# Mutations in an antibody Fv directed at HPr

The site considered here on HPr, a phosphocarrier protein from Bacillota, is a largely helical surface where an arginine and glutamines lie among alanines, a tyrosine and larger aliphatic residues. An antibody covering it must replace the water around polar groups while fitting the nonpolar ones beside them. All structures and binding outcomes below are computed predictions, not assay results.

Target sequence: MTQRTVTIKTSLDARQAAYFVQTASKFNSEIQVSVEDKKINAKSIMGTIALNMKEGQTATIFADGADEALAVEELAAVLC

Starting Fv: VH: EVQLVESGGGLVQPGGSLRLSCAASGFTVSNYVMHWVRQAPGKGLEWVAEFNPSDGKTYYADSVKGRFTISADTSKNTAYLQMNSLRAEDTAVYYCARNNLGVDGLGLLSGFDYWGQGTLVTVSS VL: DIQMTQSPSSLSASVGDRVTITCRASQSVHTVLAWYQQKPGKAPKLLIYSASTLQSGVPSRFSGSRSGTDFTLTISSLQPEDFATYYCQQYLNLPLTFGQGTKVEIK

The two are predicted to dock like this:
Amino acid sequence: MTQRTVTIKTSLDARQAAYFVQTASKFNSEIQVSVEDKKINAKSIMGTIALNMKEGQTATIFADGADEALAVEELAAVLC
Amino acid sequence: EVQLVESGGGLVQPGGSLRLSCAASGFTVSNYVMHWVRQAPGKGLEWVAEFNPSDGKTYYADSVKGRFTISADTSKNTAYLQMNSLRAEDTAVYYCARNNLGVDGLGLLSGFDYWGQGTLVTVSS
Amino acid sequence: DIQMTQSPSSLSASVGDRVTITCRASQSVHTVLAWYQQKPGKAPKLLIYSASTLQSGVPSRFSGSRSGTDFTLTISSLQPEDFATYYCQQYLNLPLTFGQGTKVEIK
């Protein structure tokens, strides 16, 4: 398992959440994202929207699998 | 099969109001983000407004914010654009368009796949 | 707001020519960019979405590519029905924004 914490640069509306979920779905790893004590499956569009990620918040990306390092790197780049 | 038909355009004086309709068939508006895009005569495309049915949120271009209201009526499968305090620079053909909400796998990332034919709004003193 | 800058503003070409239109975003839109074709008096028609994915029913002579914030629409062999105005659109960030358009005219 690998994790990475980033500061969100742009609030995620529905389109940005769709792009984030599409990016997460490229990876075989189990991926979760946490913001303000909420933790969700990064491959769930409904969960990602419900997280309501806003500019300036801190997000932590968790990945567990063979491609976990690349997964956290790419998803961090989407958020920042 | 999928079709969008705009109506309600016409000639109106500055300061006036007009309501545009976008009647949809072949799909349910509650599953799509609905948009209005306008094009002034001889000019490019300008995004105006969107309505997201999943959370009921609306967004507007700065040029129309406070004057225009987008809405949808699911019982009539129709989107609307209420335009108030109209100005000469609002003169344009107004198109409605749809953007998949993501439920069927095409998602918001598939662009605006269907557009109506447009309805002309002329604001002239 | 993300500004989309198209070039050229217009071009003249002959049937059979290879035509290239570019679009630059003022900041990253990832691959969330579409190309539309518009003929006079008609609504825009989606050609390409996600930078390079061809919309169903669109001829294979159309293609899209991306290099960073630079996007390209290519028509490999221009046909008479391709004389139109072309728009790029970023649809990642609100407000959604279009390029100013590129008019492709018959030479």

HC and LC denote the antibody's heavy and light chains, each numbered sequentially. Every variant is made from, and compared with, the baseline: the best design up to that point.

## HC Asn99→Glu

HC Asn99, in CDR-H3, hydrogen-bonds to HPr Arg15, which also pairs with HC Glu50. The mutation is predicted to boost binding and enters the baseline. Glu99 forms a salt bridge with Arg15, and this charge pairing probably explains the gain. Nearby, HC Leu108 moves from HPr Ala14 and Arg15 to Ala18, and HC Leu109 loses HPr Gln22.

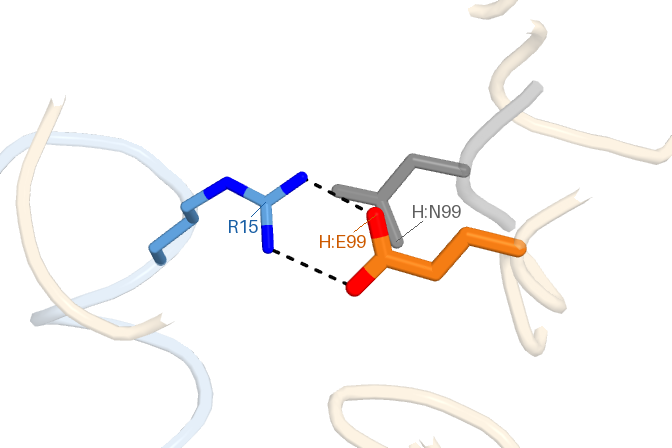
HC Asn99→Glu beside HPr Arg15, with the old side chain in gray, the new one in orange and the target in blue. Each close-up shows one of several predicted models, with close polar atoms joined by dashes; the text follows the consensus of the predictions, so the two can differ.

## LC Tyr91→Gln

LC Tyr91, in CDR-L3, hydrogen-bonds to HPr Arg15 through its backbone. Predicted affinity is essentially unchanged, and the baseline keeps tyrosine. Glutamine preserves the bond, as suits a contact that needs no particular side chain.

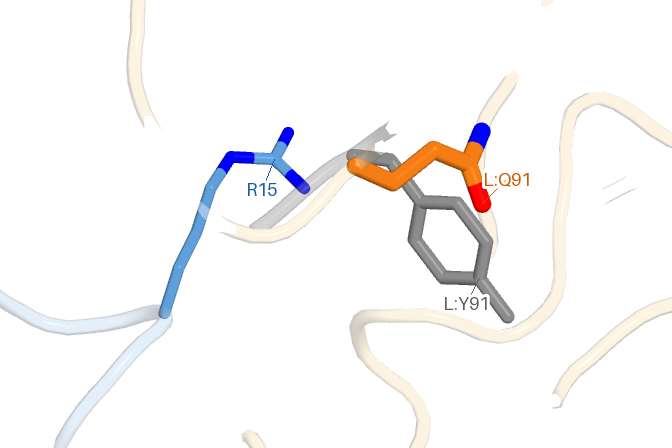
LC Tyr91→Gln beside HPr Arg15.

## HC Leu108→Gln and LC Leu94→Ala

HC Leu108, in CDR-H3, rests against HPr Ala18, while LC Leu94, in CDR-L3, grazes HPr Asp13 and Arg15. The pair comes out behind in the prediction and is dropped. Neither replacement holds a stable contact. An amide may suit the alanine methyl poorly, and LC Ala94 may be too short, but their effects cannot be separated.

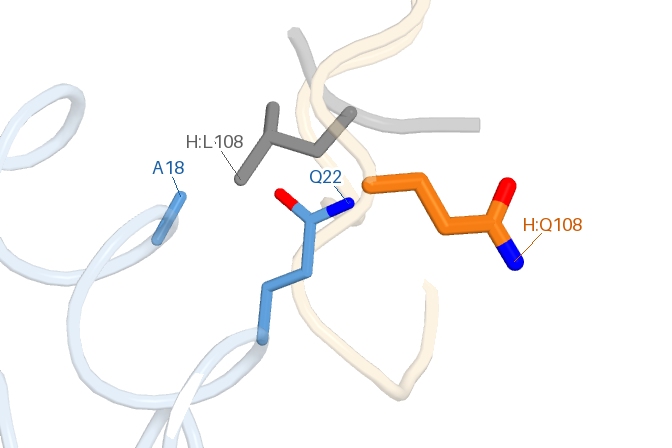
HC Leu108→Gln with HPr Ala18 and Gln22.

## HC Leu109→Val

HC Leu109, in CDR-H3, lies against HPr Ala18 and Tyr19. This mutation is expected to reduce affinity, so leucine stays. Valine makes no lasting contact and the pose shifts, bringing HC Leu106 onto HPr Ala18 and Ile45 and the HC Gly107 backbone into a hydrogen bond with HPr Gln22. The shorter side chain apparently cannot fill leucine's place.

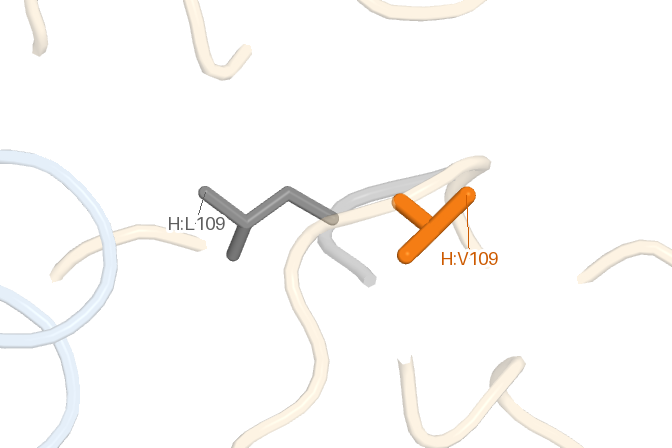
HC Leu109→Val, with the old binder overlaid on the new pose and no target residue near enough to draw.

## HC Leu108→Gly and LC Leu96→Phe

HC Leu108 contacts HPr Ala18, and LC Leu96, in CDR-L3, leans on HPr Arg15. The variant underperforms severely in silico and is discarded. No reliable pose emerges. Glycine could loosen CDR-H3 and phenylalanine could crowd the arginine, but neither explanation is tested separately.

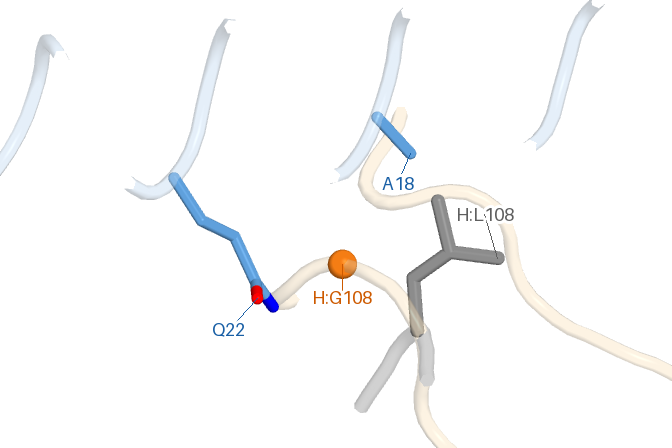
HC Leu108→Gly with HPr Ala18 and Gln22.

## HC Leu109→Tyr and LC Thr31→Val

HC Leu109 covers HPr Ala18 and Tyr19, and LC Thr31, in CDR-L1, brushes Tyr19. Predicted affinity is lower, and neither mutation is kept. LC Val31 remains peripheral, while HC Tyr109 only skims HPr Gln22. The lost leucine packing may outweigh a new HC Gly107 backbone hydrogen bond to Gln22 and a contact between LC His30 and HPr Val78.

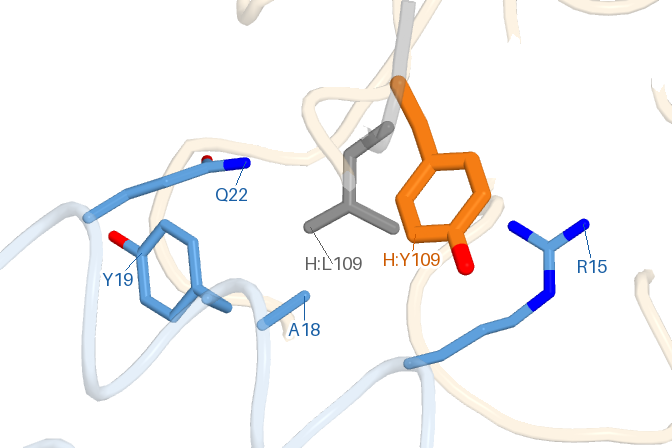
HC Leu109→Tyr with HPr Arg15, Ala18, Tyr19 and Gln22.

## HC Leu109→Arg and LC His30→Ile

Both original residues, HC Leu109 and LC His30 of CDR-L1, touch HPr Tyr19, and the leucine also meets Ala18. Together the mutations are predicted to diminish binding sharply, leaving the baseline as it is. The complex cannot be modelled with confidence. A positive charge on a nonpolar patch near HPr Arg15 is plausibly unfavorable, although the isoleucine may contribute.

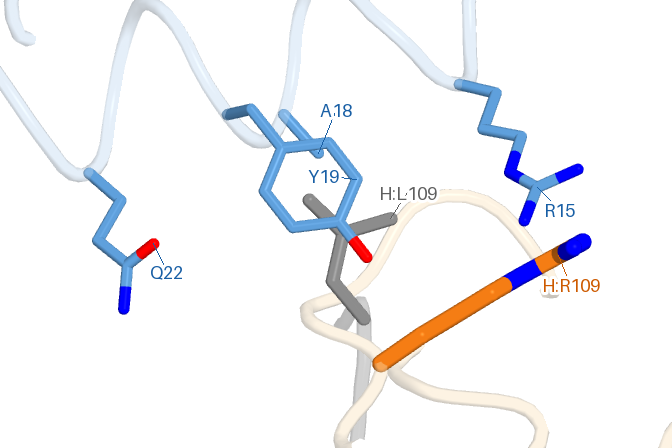
HC Leu109→Arg with HPr Arg15, Ala18, Tyr19 and Gln22.

## LC Leu96→Asp

LC Leu96 provides a nonpolar surface against HPr Arg15. The variant comes out far behind in the prediction and is not retained. Yet Asp96 forms a salt bridge with Arg15, and HC Leu108 gains HPr Val21. With HC Glu50 and Glu99 already paired to the arginine, another carboxylate probably costs more in desolvation, repulsion and lost packing than it returns.

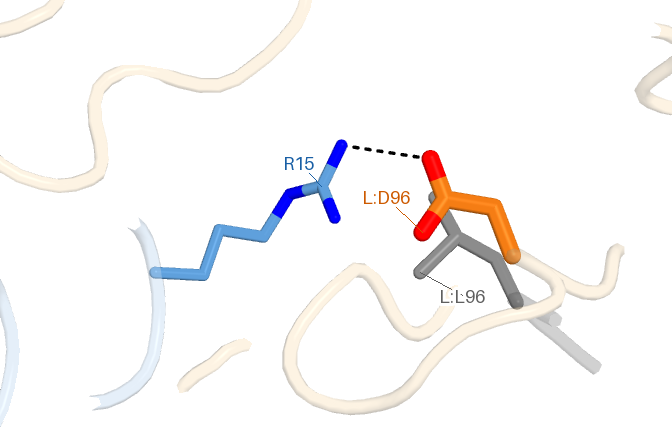
LC Leu96→Asp beside HPr Arg15.

## HC Glu99→Asp

HC Glu99 holds a salt bridge with HPr Arg15. Shortening it is expected to reduce affinity, and glutamate remains. Asp99 makes only marginal contact with the arginine, suggesting that the charge helps only with sufficient reach.

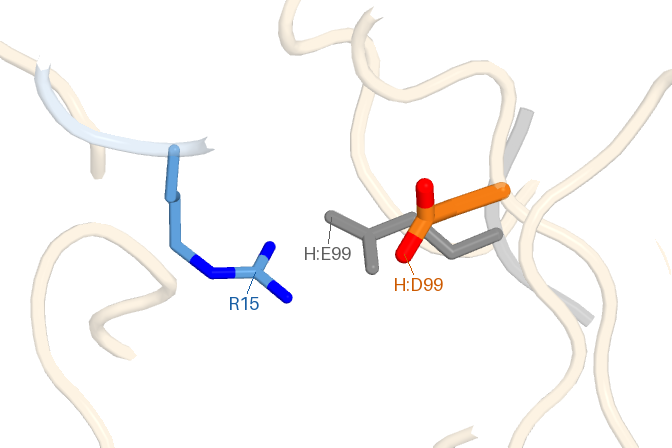
HC Glu99→Asp beside HPr Arg15.

## HC His35→Met

HC His35, in CDR-H1, hydrogen-bonds to HPr Arg15 in the starting design but scarcely touches it in the baseline. The variant outperforms in silico and becomes the new baseline. Met35 is just as marginal, so direct contact does not explain the gain. The effect may be indirect: HC Asp55 now meets HPr Ala14, and HC Leu108 exchanges HPr Ala18 for Val21.

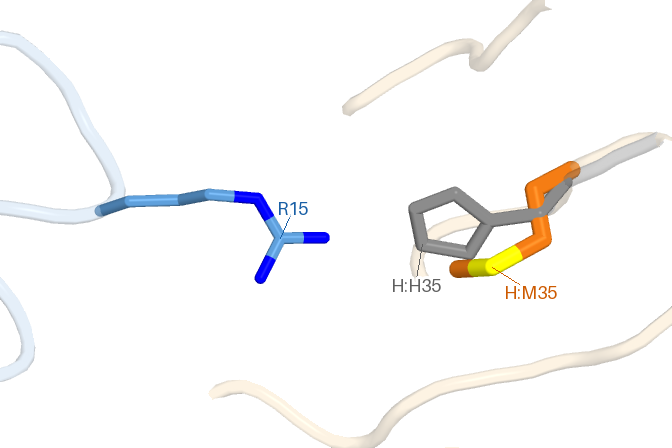
HC His35→Met near HPr Arg15, with the old binder overlaid on the new pose.

## LC Leu94→Trp

LC Leu94 sits at the fringe of HPr Asp13 and Arg15. Tryptophan is predicted to diminish binding and is not adopted. The indole packs against both residues, but HC Asp55 loses HPr Ala14 and HC Leu108 loses its packing against HPr Gln22. The added bulk seems to gain local contact at the heavy chain's expense.

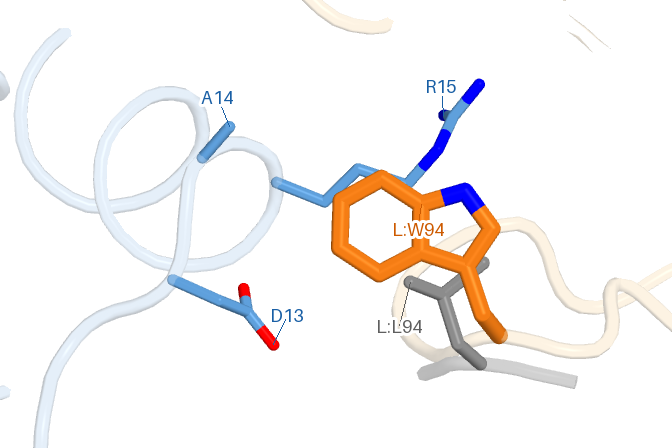
LC Leu94→Trp with HPr Asp13, Ala14 and Arg15.

## HC Leu109→Tyr

HC Leu109, still against HPr Ala18 and Tyr19, is here mutated alone. Predicted affinity is much lower, so the baseline stands. Tyr109 finds no stable contact, and neighboring HC Leu108 loses both HPr Val21 and its backbone hydrogen bond to HPr Gln22. Together with the valine result, this suggests a space that fits leucine's length and shape closely.

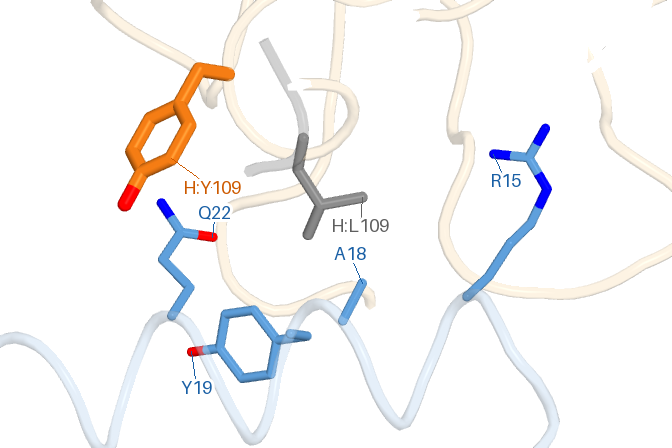
HC Leu109→Tyr with HPr Arg15, Ala18, Tyr19 and Gln22.

## HC Glu50→Trp

HC Glu50, in CDR-H2, forms a salt bridge with HPr Arg15. The mutation is expected to reduce affinity drastically and is rejected. No dependable pose is found. Tryptophan removes a countercharge and adds a large ring, either of which could disrupt the arginine's pocket.

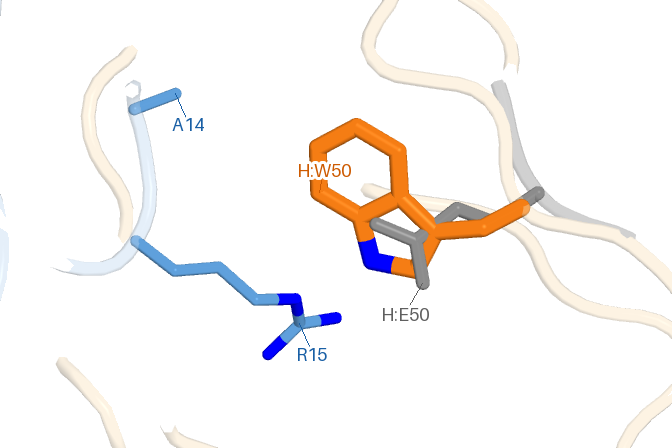
HC Glu50→Trp with HPr Ala14 and Arg15, the variant overlaid on the earlier design's pose.

## HC Ser54→Asn and LC His30→Arg

HC Ser54, in CDR-H2, lightly touches HPr Met46 and Ile49, while LC His30 lies against HPr Tyr19. The pair comes out ahead in the prediction, and both mutations join the baseline. HC Asn54 packs against HPr Ile45 and Ile49. LC Arg30 keeps Tyr19 and hydrogen-bonds to the HPr Val78 backbone, while HC Leu108 regains HPr Ala18 and gives up packing on Gln22. Longer reach at the edges of the site may help, though neither mutation can be credited alone.

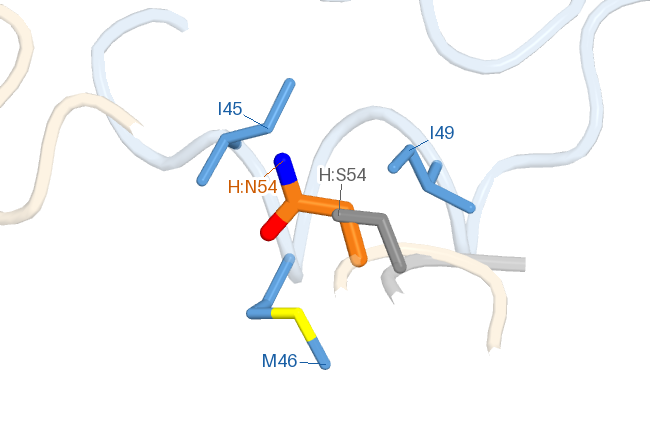
HC Ser54→Asn with HPr Ile45, Met46 and Ile49.

## HC Asp55→Glu

HC Asp55, in CDR-H2, rests on HPr Ala14. The variant performs about equally in silico, so aspartate stays. Glu55 keeps the contact and hydrogen-bonds to the Ala14 backbone, and HC Asn54 gains HPr Met46. Ordering a longer side chain may offset these additions.

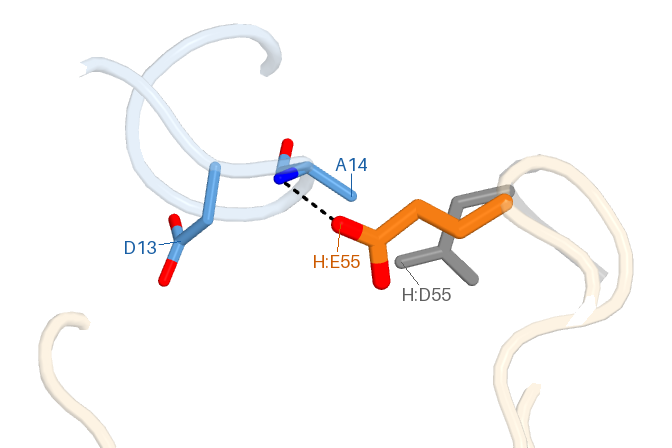
HC Asp55→Glu with HPr Asp13 and Ala14.

## LC Leu94→Ile and LC Leu96→Tyr

In this baseline, both leucines pack against HPr Arg15. The double mutation is predicted to diminish binding and is set aside. LC Tyr96 packs against Arg15 and hydrogen-bonds to it, and HC Leu109 also reaches the arginine, but LC Ile94 loses steady contact. That loss or crowding by the ring could be responsible.

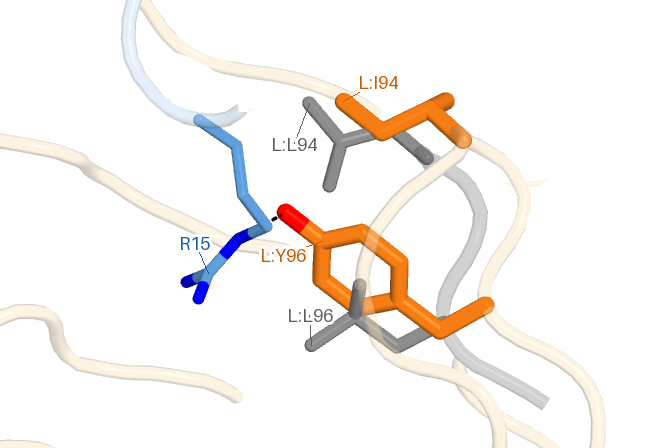
LC Leu94→Ile and LC Leu96→Tyr around HPr Arg15.

## The resulting design and what the predictions favor

The best design combines HC His35→Met, Ser54→Asn and Asn99→Glu with LC His30→Arg. Its interface is modelled with confidence, and it far outperforms the starting Fv in silico.

Final Fv: VH: EVQLVESGGGLVQPGGSLRLSCAASGFTVSNYVMMWVRQAPGKGLEWVAEFNPNDGKTYYADSVKGRFTISADTSKNTAYLQMNSLRAEDTAVYYCARENLGVDGLGLLSGFDYWGQGTLVTVSS VL: DIQMTQSPSSLSASVGDRVTITCRASQSVRTVLAWYQQKPGKAPKLLIYSASTLQSGVPSRFSGSRSGTDFTLTISSLQPEDFATYYCQQYLNLPLTFGQGTKVEIK

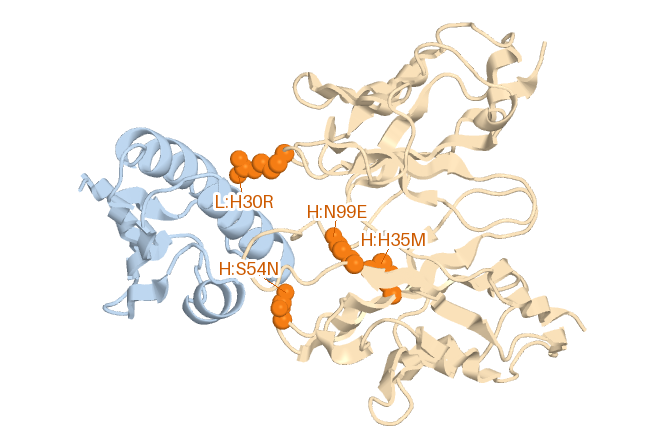
The final complex, with HPr in pale blue, the Fv in pale orange and side chains that differ from the start as orange spheres.

The predictions favor an interface centered on HPr Arg15. Glutamates at HC 50 and 99 supply countercharge, leucines at LC 94 and 96 provide nonpolar walls, and the LC 91 backbone adds a hydrogen bond with either tyrosine or glutamine. Methionine is preferred to histidine at nearby HC 35.

The adjoining helix face favors aliphatic packing, with HC Leu108 and Leu109 together covering HPr Ala18, Tyr19, Val21 and Gln22. The evidence is firmer for Leu109, since Leu108 is only mutated in pairs. LC Val32 and Leu92 also meet HPr Tyr19, and LC Asn93 hydrogen-bonds to HPr Gln16, although these positions are untested. At the edges, HC Asn54 and LC Arg30 are favored as a pair, and HC 55 accepts either acidic residue.

The predictions argue against shortening HC Glu99, adding an acid at LC 96, placing tryptophan at HC 50 or LC 94, and replacing HC Leu109 with a smaller or aromatic residue. A new salt bridge or hydrogen bond does not by itself raise predicted affinity, and appears most useful when the surrounding fit is preserved.